# Tuning a minibinder against a HAD hydrolase-like protein

The binder covered a surface made of the target's N-terminal tail, the strand following it, one face of a helix and the loop beyond. The target was a HAD hydrolase-like protein from Clostridiaceae, possibly a single domain of it, and the binder had 90 residues.

Target sequence: MIKGVIFDLDGVLVSTDELHYEAWKRLAEELGIDNFTKEDNEKQRGVSRMESLEVVLQKGNKEYSQEEKVVLADRKNSYYVEMLQKLDSSALLNGAVETLKMLREKGYKTAVGSASKNAPLIIEKTGLSPLIDKISCGLDITKSKPDPEVL

Starting binder: DDEEIGRISLELGPDYVIVGTDSDLPEPEDIFADAPEVDEEQFREDLEEMLRLLLAGPNEEFELIDIEDLGDNRFRLIYRIRRRRDDDDQ

Here is the predicted structure of the unmutated complex.
């Protein structure tokens, strides 16, 4: 018997694509790369954070050590998290709220499963919190408490 | 018209469904320990309503076209999305 539904967050309930693009663009501009476009951003879909960094770096002339690349990827992530503080319900995908409400009215539990440590923040800022019974981000839903100061 | 415009796959576990199959998920008993059970017939209807709300416009239809047995009481459901032609008769 089915008890609940587990949703992936990004691409199912919310879209953070514009924020990811803006964070990468900000990093690119800091590196002197002024021609990073949405077409370049399309090449970053479905790839790792480090591979996404390579899409940015290919547009520039400098080479970076692996250690420098880690710092750059972390810097982009800090910009993205900063932008998440301003996220609101406009990031919700069509039908997300209606679906969660319908399932809860029918007696299902609703959960979000995400590899992203930012899932709790996204859920809070988009207004989904009252519609979600459990959040799993990373390895363990019961210990999932992102520390804002580690951003 | 009735041409296929896309497909959707879902993973059905023993007592849950996963939408967007790339998630790392906790053990099902941890998530849903207190949840009432929904019978399978009612669940099938609710799943189809969920798919309509999330994944299709008002003139699109879902049709279950395949069920794959993944073992361990897990199944993958494949739905076909088609454009409904109900507005060309009116």
């Amino acid at each position: 018997m089915i008890k609940g539904v587990i949703f992936d967050l990004d691409g199912v309930l919310v879209s953070t694509d514009e924020l990811h693009y803006e964070a990468w663009k900000r990093l690119a501009e800091e590196l002197g790369i002024d021609n990073f476009t949405k077409e370049d951003n399309e090449k970053q879909r479905g790839v790792s954070r480090m591979e996404s960094l390579e899409v940015v770096l290919q547009k520039g002339n400098k080479e970076y050590s692996q250690e420098e690349k880690v710092v750059l990827a972390d810097r982009k992530n800090s910009y993205y998290v900063e932008m998440l503080q301003k996220l609101d319900s406009s990031a919700l995908l069509n039908g997300a709220v209606e679906t969660l409400k319908m399932l809860r009215e029918k007696g299902y539990k609703t959960a979000v499963g995400s590899a992203s440590k930012n899932a709790p923040l996204i859920i809070e800022k988009t207004g989904l919190s009252p519609l979600i019974d459990k959040i799993s981000c990373g390895l363990d839903i019961t210990k999932s408490k992102p520390d804002p100061e580690v951003l | 018209d009735d041409e296929e415009i896309g497909r959707i796959s879902l993973e059905l576990g023993p007592d849950y469904v996963i939408v967007g199959t790339d998630s790392d998920l906790p053990e099902p008993e941890d998530i849903f320990a207190d949840a009432p059970e929904v019978d399978e017939e009612q669940f099938r209807e609710d799943l189809e309503e969920m798919l309509r709300l999330l994944l299709a416009g008002p003139n699109e239809e879902f049709e279950l076209i395949d069920i794959e047995d993944l073992g361990d009481n897990r199944f993958r459901l494949i739905y076909r999305i088609r454009r409904r032609r109900d507005d060309d008769d009116q």

At the outset, the binder's second strand paired with target G4, I6 and D8, a long loop lay across target M1 to K3, and its first helix faced target T99, M102, K106 and Y108. All structures and binding effects here came from calculation, not experiment. Each step was compared with the parent, the best design up to that point. Mutations always refer to the binder.

## Step 1: L54->Q

Carrying L54->Q, the binder formed a predicted interaction about as strong as the parent's. In the first helix, leucine had rested against target F7 and T99. Glutamine kept T99, lost F7 and hydrogen-bonded to the backbone of target V12, perhaps an even trade. The mutation was not kept.

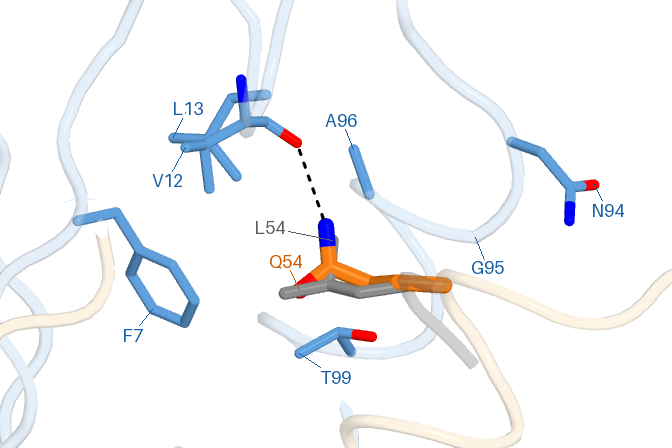
L54->Q near target F7, V12 and T99, with the old side chain gray, the new one orange and target residues blue. The close-ups each come from a single predicted structure, whose polar contacts are dashed; the text counts only contacts that most of the models share.

## Step 2: L53->F

Per the model, L53->F probably enhanced recognition of the target. Both side chains lay against target E98, T99 and M102, but the broader ring may have covered this helix face better. Elsewhere, binder T21 gained a hydrogen bond to target D8, E49 a salt bridge to target K106, and M50 a contact with target M102. This variant became the parent.

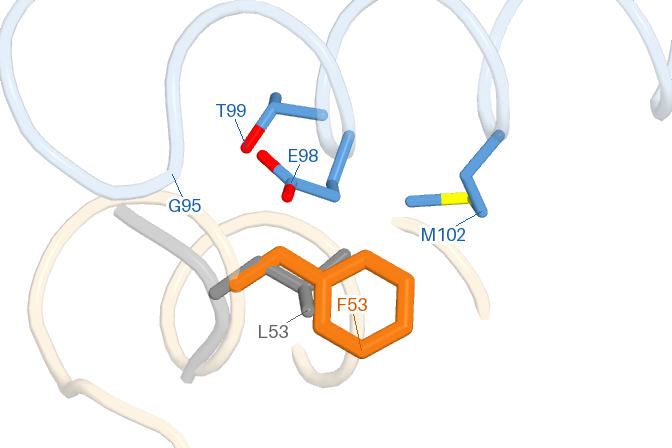
L53->F beside target E98, T99 and M102.

## Step 3: D46->F

With D46->F, the binder was predicted to hold the target far less firmly. This helix aspartate had formed a salt bridge with target K106 and a hydrogen bond with Y108. Phenylalanine can make neither, which may have mattered in this parent, but the variant could not be placed reliably enough to tell. It was dropped.

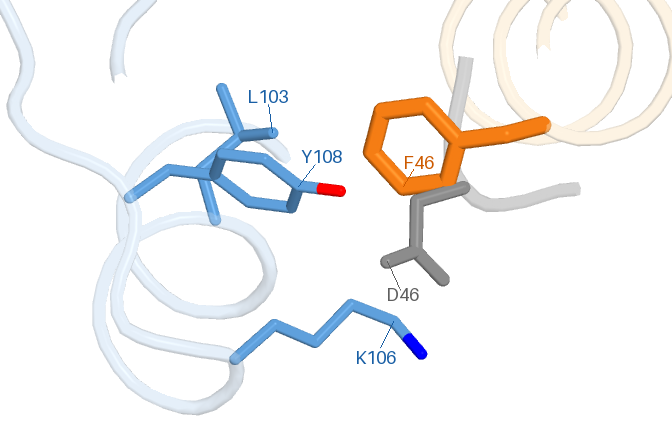
D46->F near target L103, K106 and Y108.

## Step 4: E37->Y

Our calculations indicated that E37->Y disfavored complex formation. Tyrosine touched target M1 and K3, as the loop glutamate had. Nearby loop residues gained contacts, but binder I31 lost target I6, M50 lost target M102, and L54 lost a backbone hydrogen bond to target T99. The cost may therefore have arisen away from the mutation. The parent stayed.

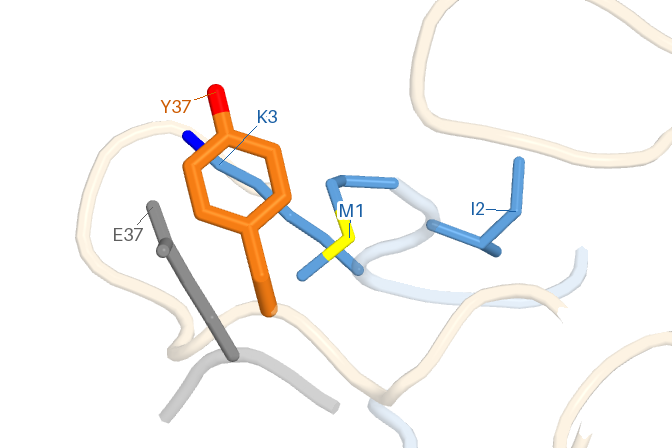
E37->Y alongside target M1, I2 and K3.

## Step 5: I18->M, D22->S, E37->Y and D46->F

When I18->M, D22->S, E37->Y and D46->F came together, predicted affinity increased. On the second strand, M18 kept the contact with target I6. Loop residue S22 just grazed target D8, where aspartate had made no lasting contact. Y37 now reached target I2 as well as M1 and K3, and F46 exchanged the aspartate's polar bonds for nonpolar contact with target L103 and Y108.

Two of these mutations had been unfavorable alone, so their effects evidently depended on context, and no single one could be credited. All four passed into the new parent.

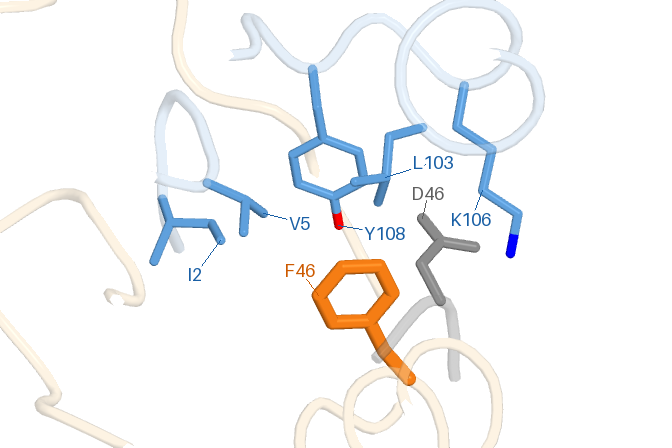
D46->F, one of this step's mutations, among target I2, V5, L103, K106 and Y108.

## Step 6: Y37->L

For the Y37->L variant, computed affinity declined. Leucine still touched target M1, I2 and K3, while binder F53 lost a backbone hydrogen bond to target T99. A flat ring may have covered the target's tail better in this background, though the contacts did not settle the reason. Tyrosine was retained.

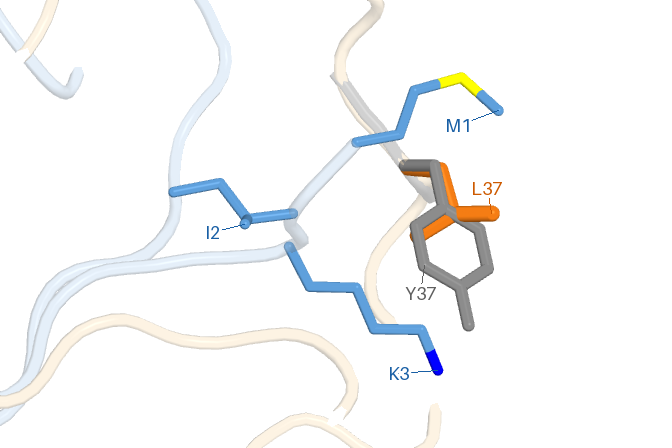
Y37->L beside target M1, I2 and K3.

## Step 7: D15->E, F32->M, F43->Y and F46->Y

Carrying D15->E, F32->M, F43->Y and F46->Y, the binder had a far weaker predicted interaction than the parent. D15 had formed a salt bridge with target K3, and loop residue F32 had covered target K3 to I6 and K109 to A111. In the helix, F43 had touched target I2, and F46 target L103 and Y108.

No trustworthy arrangement emerged for the variant. Removing the ring at 32 or adding hydroxyls to nonpolar contacts could have been costly, but the effects could not be separated. The set was discarded.

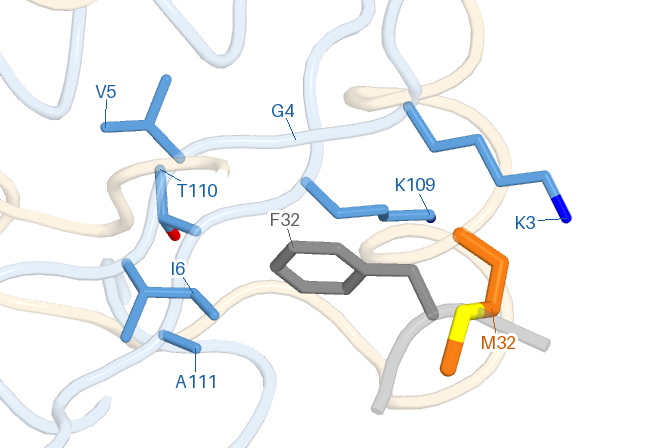
F32->M, overlaid on the earlier design's pose, near target K3, I6, K109 and A111.

## Step 8: E11->L

Per the model, E11->L probably improved recognition of the target. Neither residue at this position on the first strand made lasting contact with it. Binder P26 gained target L139 and lost S114, D39 gained target M1, and L25 lost target D8. The contacts offered no direct explanation, though leucine may have steadied the binder's own fold. This variant became the parent.

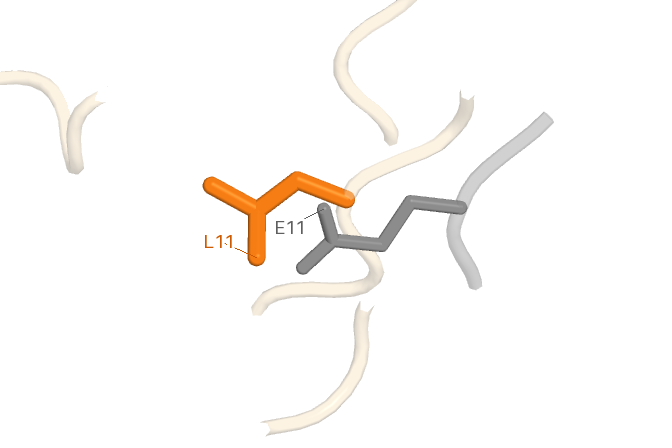
E11->L, with no target residue near enough to be shown.

## Step 9: D15->L

With D15->L, the modelled binder held the target less firmly. Leucine preserved this loop position's backbone hydrogen bond and contact with target K3, but could not form the salt bridge. Binder A35 gained a backbone hydrogen bond to the same lysine, apparently too little to replace the charge pairing. Aspartate stayed.

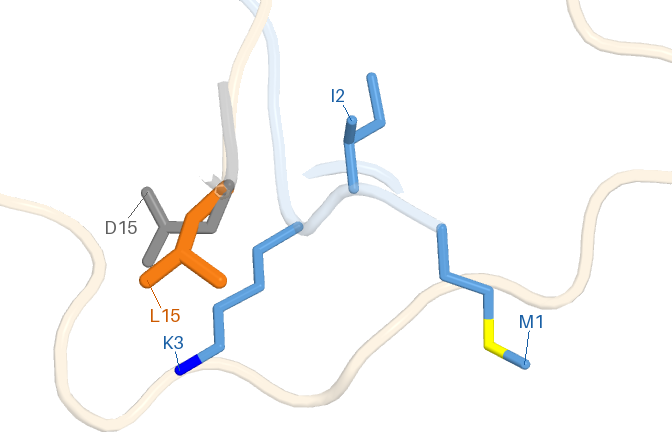
D15->L near target M1, I2 and K3.

## Step 10: F53->M

Our calculations indicated that F53->M was roughly neutral toward complex formation. Methionine lay against target E98, T99 and M102 like phenylalanine, although the backbone hydrogen bond to T99 disappeared. A long, flexible nonpolar chain apparently served as well as a ring. The parent was unchanged.

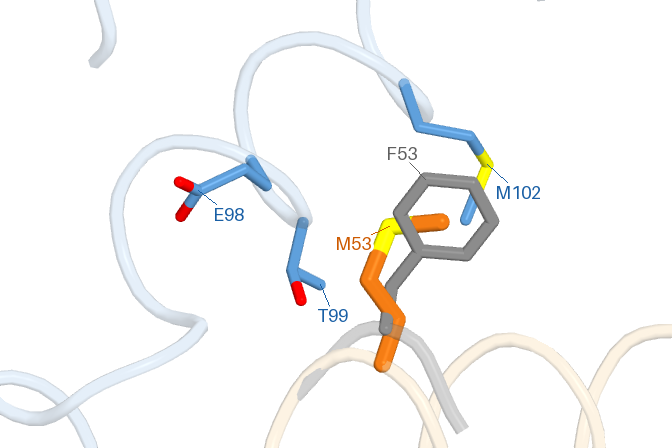
F53->M against target E98, T99 and M102.

## Step 11: E49->K

After E49->K, predicted affinity stayed about where it was. The helix glutamate's salt bridge with target K106 gave way to neighboring positive charges. That would ordinarily be unfavorable, but flexible lysines can turn toward water, and this bridge seemed to contribute little. The mutation was not adopted.

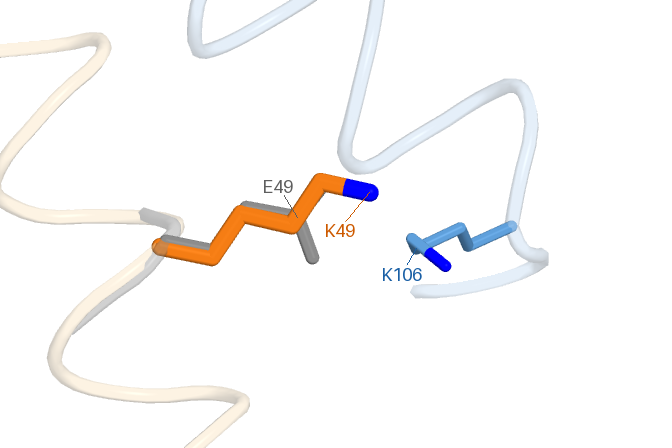
E49->K next to target K106.

## Step 12: A33->D

For the A33->D variant, computed affinity held steady. This loop position hydrogen-bonded to target K3 through the backbone both before and after, which probably explained why the side chain mattered little. No salt bridge appeared. Alanine remained.

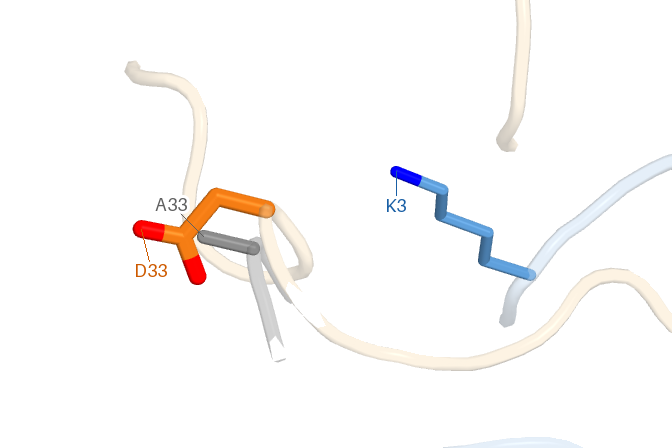
A33->D beside target K3.

## Step 13: G57->Q

Carrying G57->Q, the binder formed a predicted interaction that roughly matched the parent's. The loop glycine had only brushed target N94, whereas glutamine settled against it. Extra contact with a polar residue at the rim seemed to add little, and the mutation was left behind.

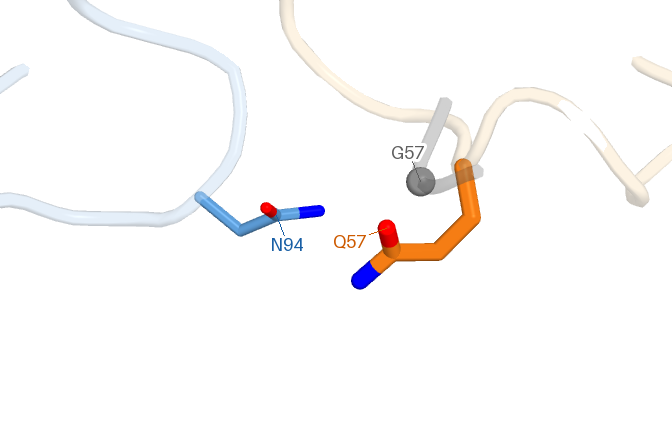
G57->Q next to target N94.

## Step 14: A35->Y

Per the model, A35->Y probably left recognition intact. The loop alanine had touched target K3 and K109. Tyrosine kept K109, reached K134 and made a backbone hydrogen bond to K3. These lysines apparently accommodated a ring without rewarding it, and the parent stood.

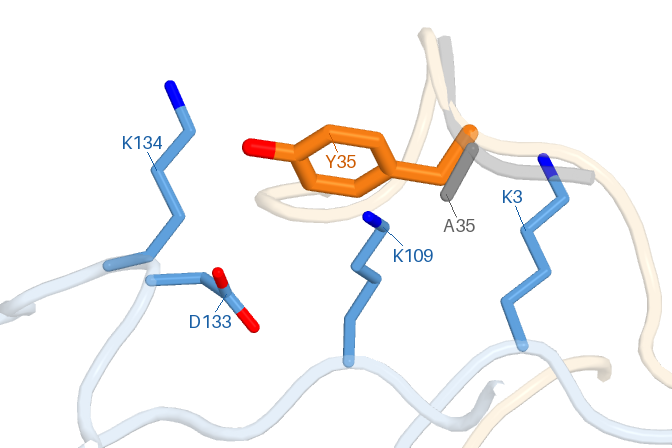
A35->Y among target K3, K109, D133 and K134.

## Step 15: P28->G, F32->Y, F53->Y and L54->E

With P28->G, F32->Y, F53->Y and L54->E, the binder was predicted to hold the target much less firmly. Loop residues P28 and F32 had both touched target I6, F53 had covered the target helix, and L54 had met target F7, V12 and T99.

The variant's position on the target was too uncertain to read contacts from. Glycine could have loosened the loop, and hydroxyls or a charge could have been costly to bury, but no mutation could be singled out. None was kept.

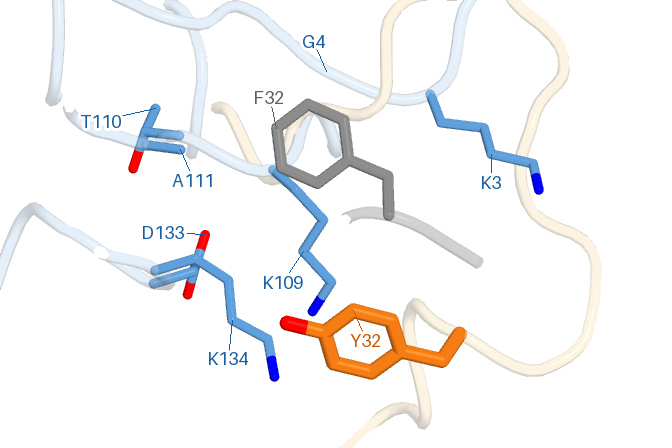
F32->Y, superimposed on the earlier design's pose, near target K3, G4, K109 and A111.

## Step 16: D24->Q, V38->I, E40->F and F53->Q

Our calculations indicated that D24->Q, V38->I, E40->F and F53->Q together disfavored complex formation. In the long loop, position 24 made no lasting target contact either way. I38 touched target I2 but lost valine's backbone pairing with it and its contacts with target G107 and Y108. F40 gave up glutamate's hydrogen bond to target Y108 and found no replacement. In the helix, Q53 kept phenylalanine's partners.

The losses around target I2 and Y108 were a plausible cause, though not an isolated one. The parent was retained.

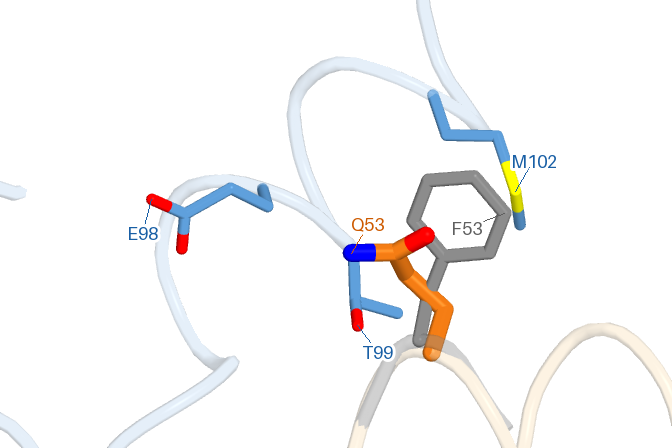
F53->Q, one of this step's mutations, against target E98, T99 and M102.

## Step 17: E40->W

Following E40->W, predicted affinity fell sharply. Tryptophan lay against target I2 and Y108 in place of glutamate's hydrogen bond to Y108. The binder's helix gained some contacts, but Y37 lost target I2, P26 lost target L139, and E49 lost its salt bridge to target K106. The bulky ring may have disturbed the loop's fit as well as removing a polar bond. It was rejected.

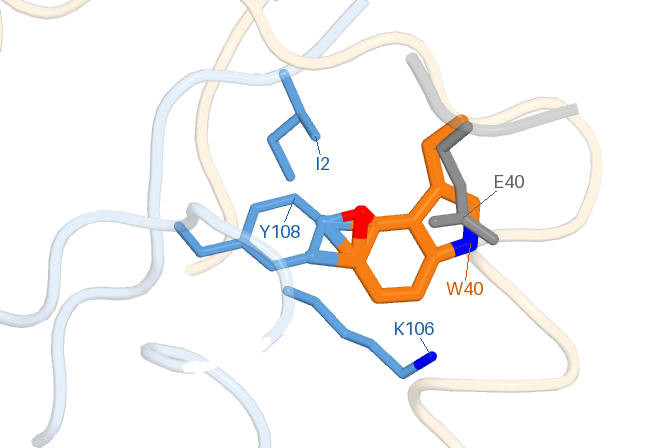
E40->W near target I2, K106 and Y108.

## The resulting design

The best design overall came from step 8 and carried E11->L, I18->M, D22->S, E37->Y, D46->F and L53->F. Its predicted binding was far better than the starting binder's, and its interface was modelled with confidence.

Final binder: DDEEIGRISLLLGPDYVMVGTSSDLPEPEDIFADAPYVDEEQFREFLEEMLRFLLAGPNEEFELIDIEDLGDNRFRLIYRIRRRRDDDDQ

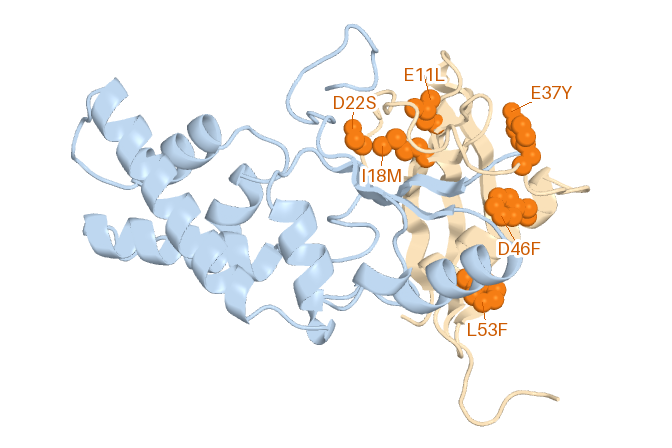
The whole final complex, with the target pale blue, the binder pale orange and side chains that differ from the start as orange spheres.

## What this target wants from a binder

The predictions favored designs that kept backbone pairing, from binder V17 and V19 to target G4, I6 and D8, and from V38 to target I2. Nonpolar side chains surrounded this framework: F32 over the target's strands, and F43, F46, M50, F53 and L54 along the binder's helix. Position 53 did best with phenylalanine or methionine, while 54 tolerated glutamine in the starting design. F46 and Y37 were favorable only within a group of mutations, after which tyrosine outperformed leucine at 37. Leucine at 11 helped without touching the target.

Among polar contacts, the predictions favored aspartate at 15 facing target K3 and glutamate at 40 facing target Y108. The substitutions tried at 33, 35, 49 and 57 made little difference. They argued against removing the charge at 15, placing a bulky ring at 40, or changing F32 while making several nonpolar helix contacts more polar.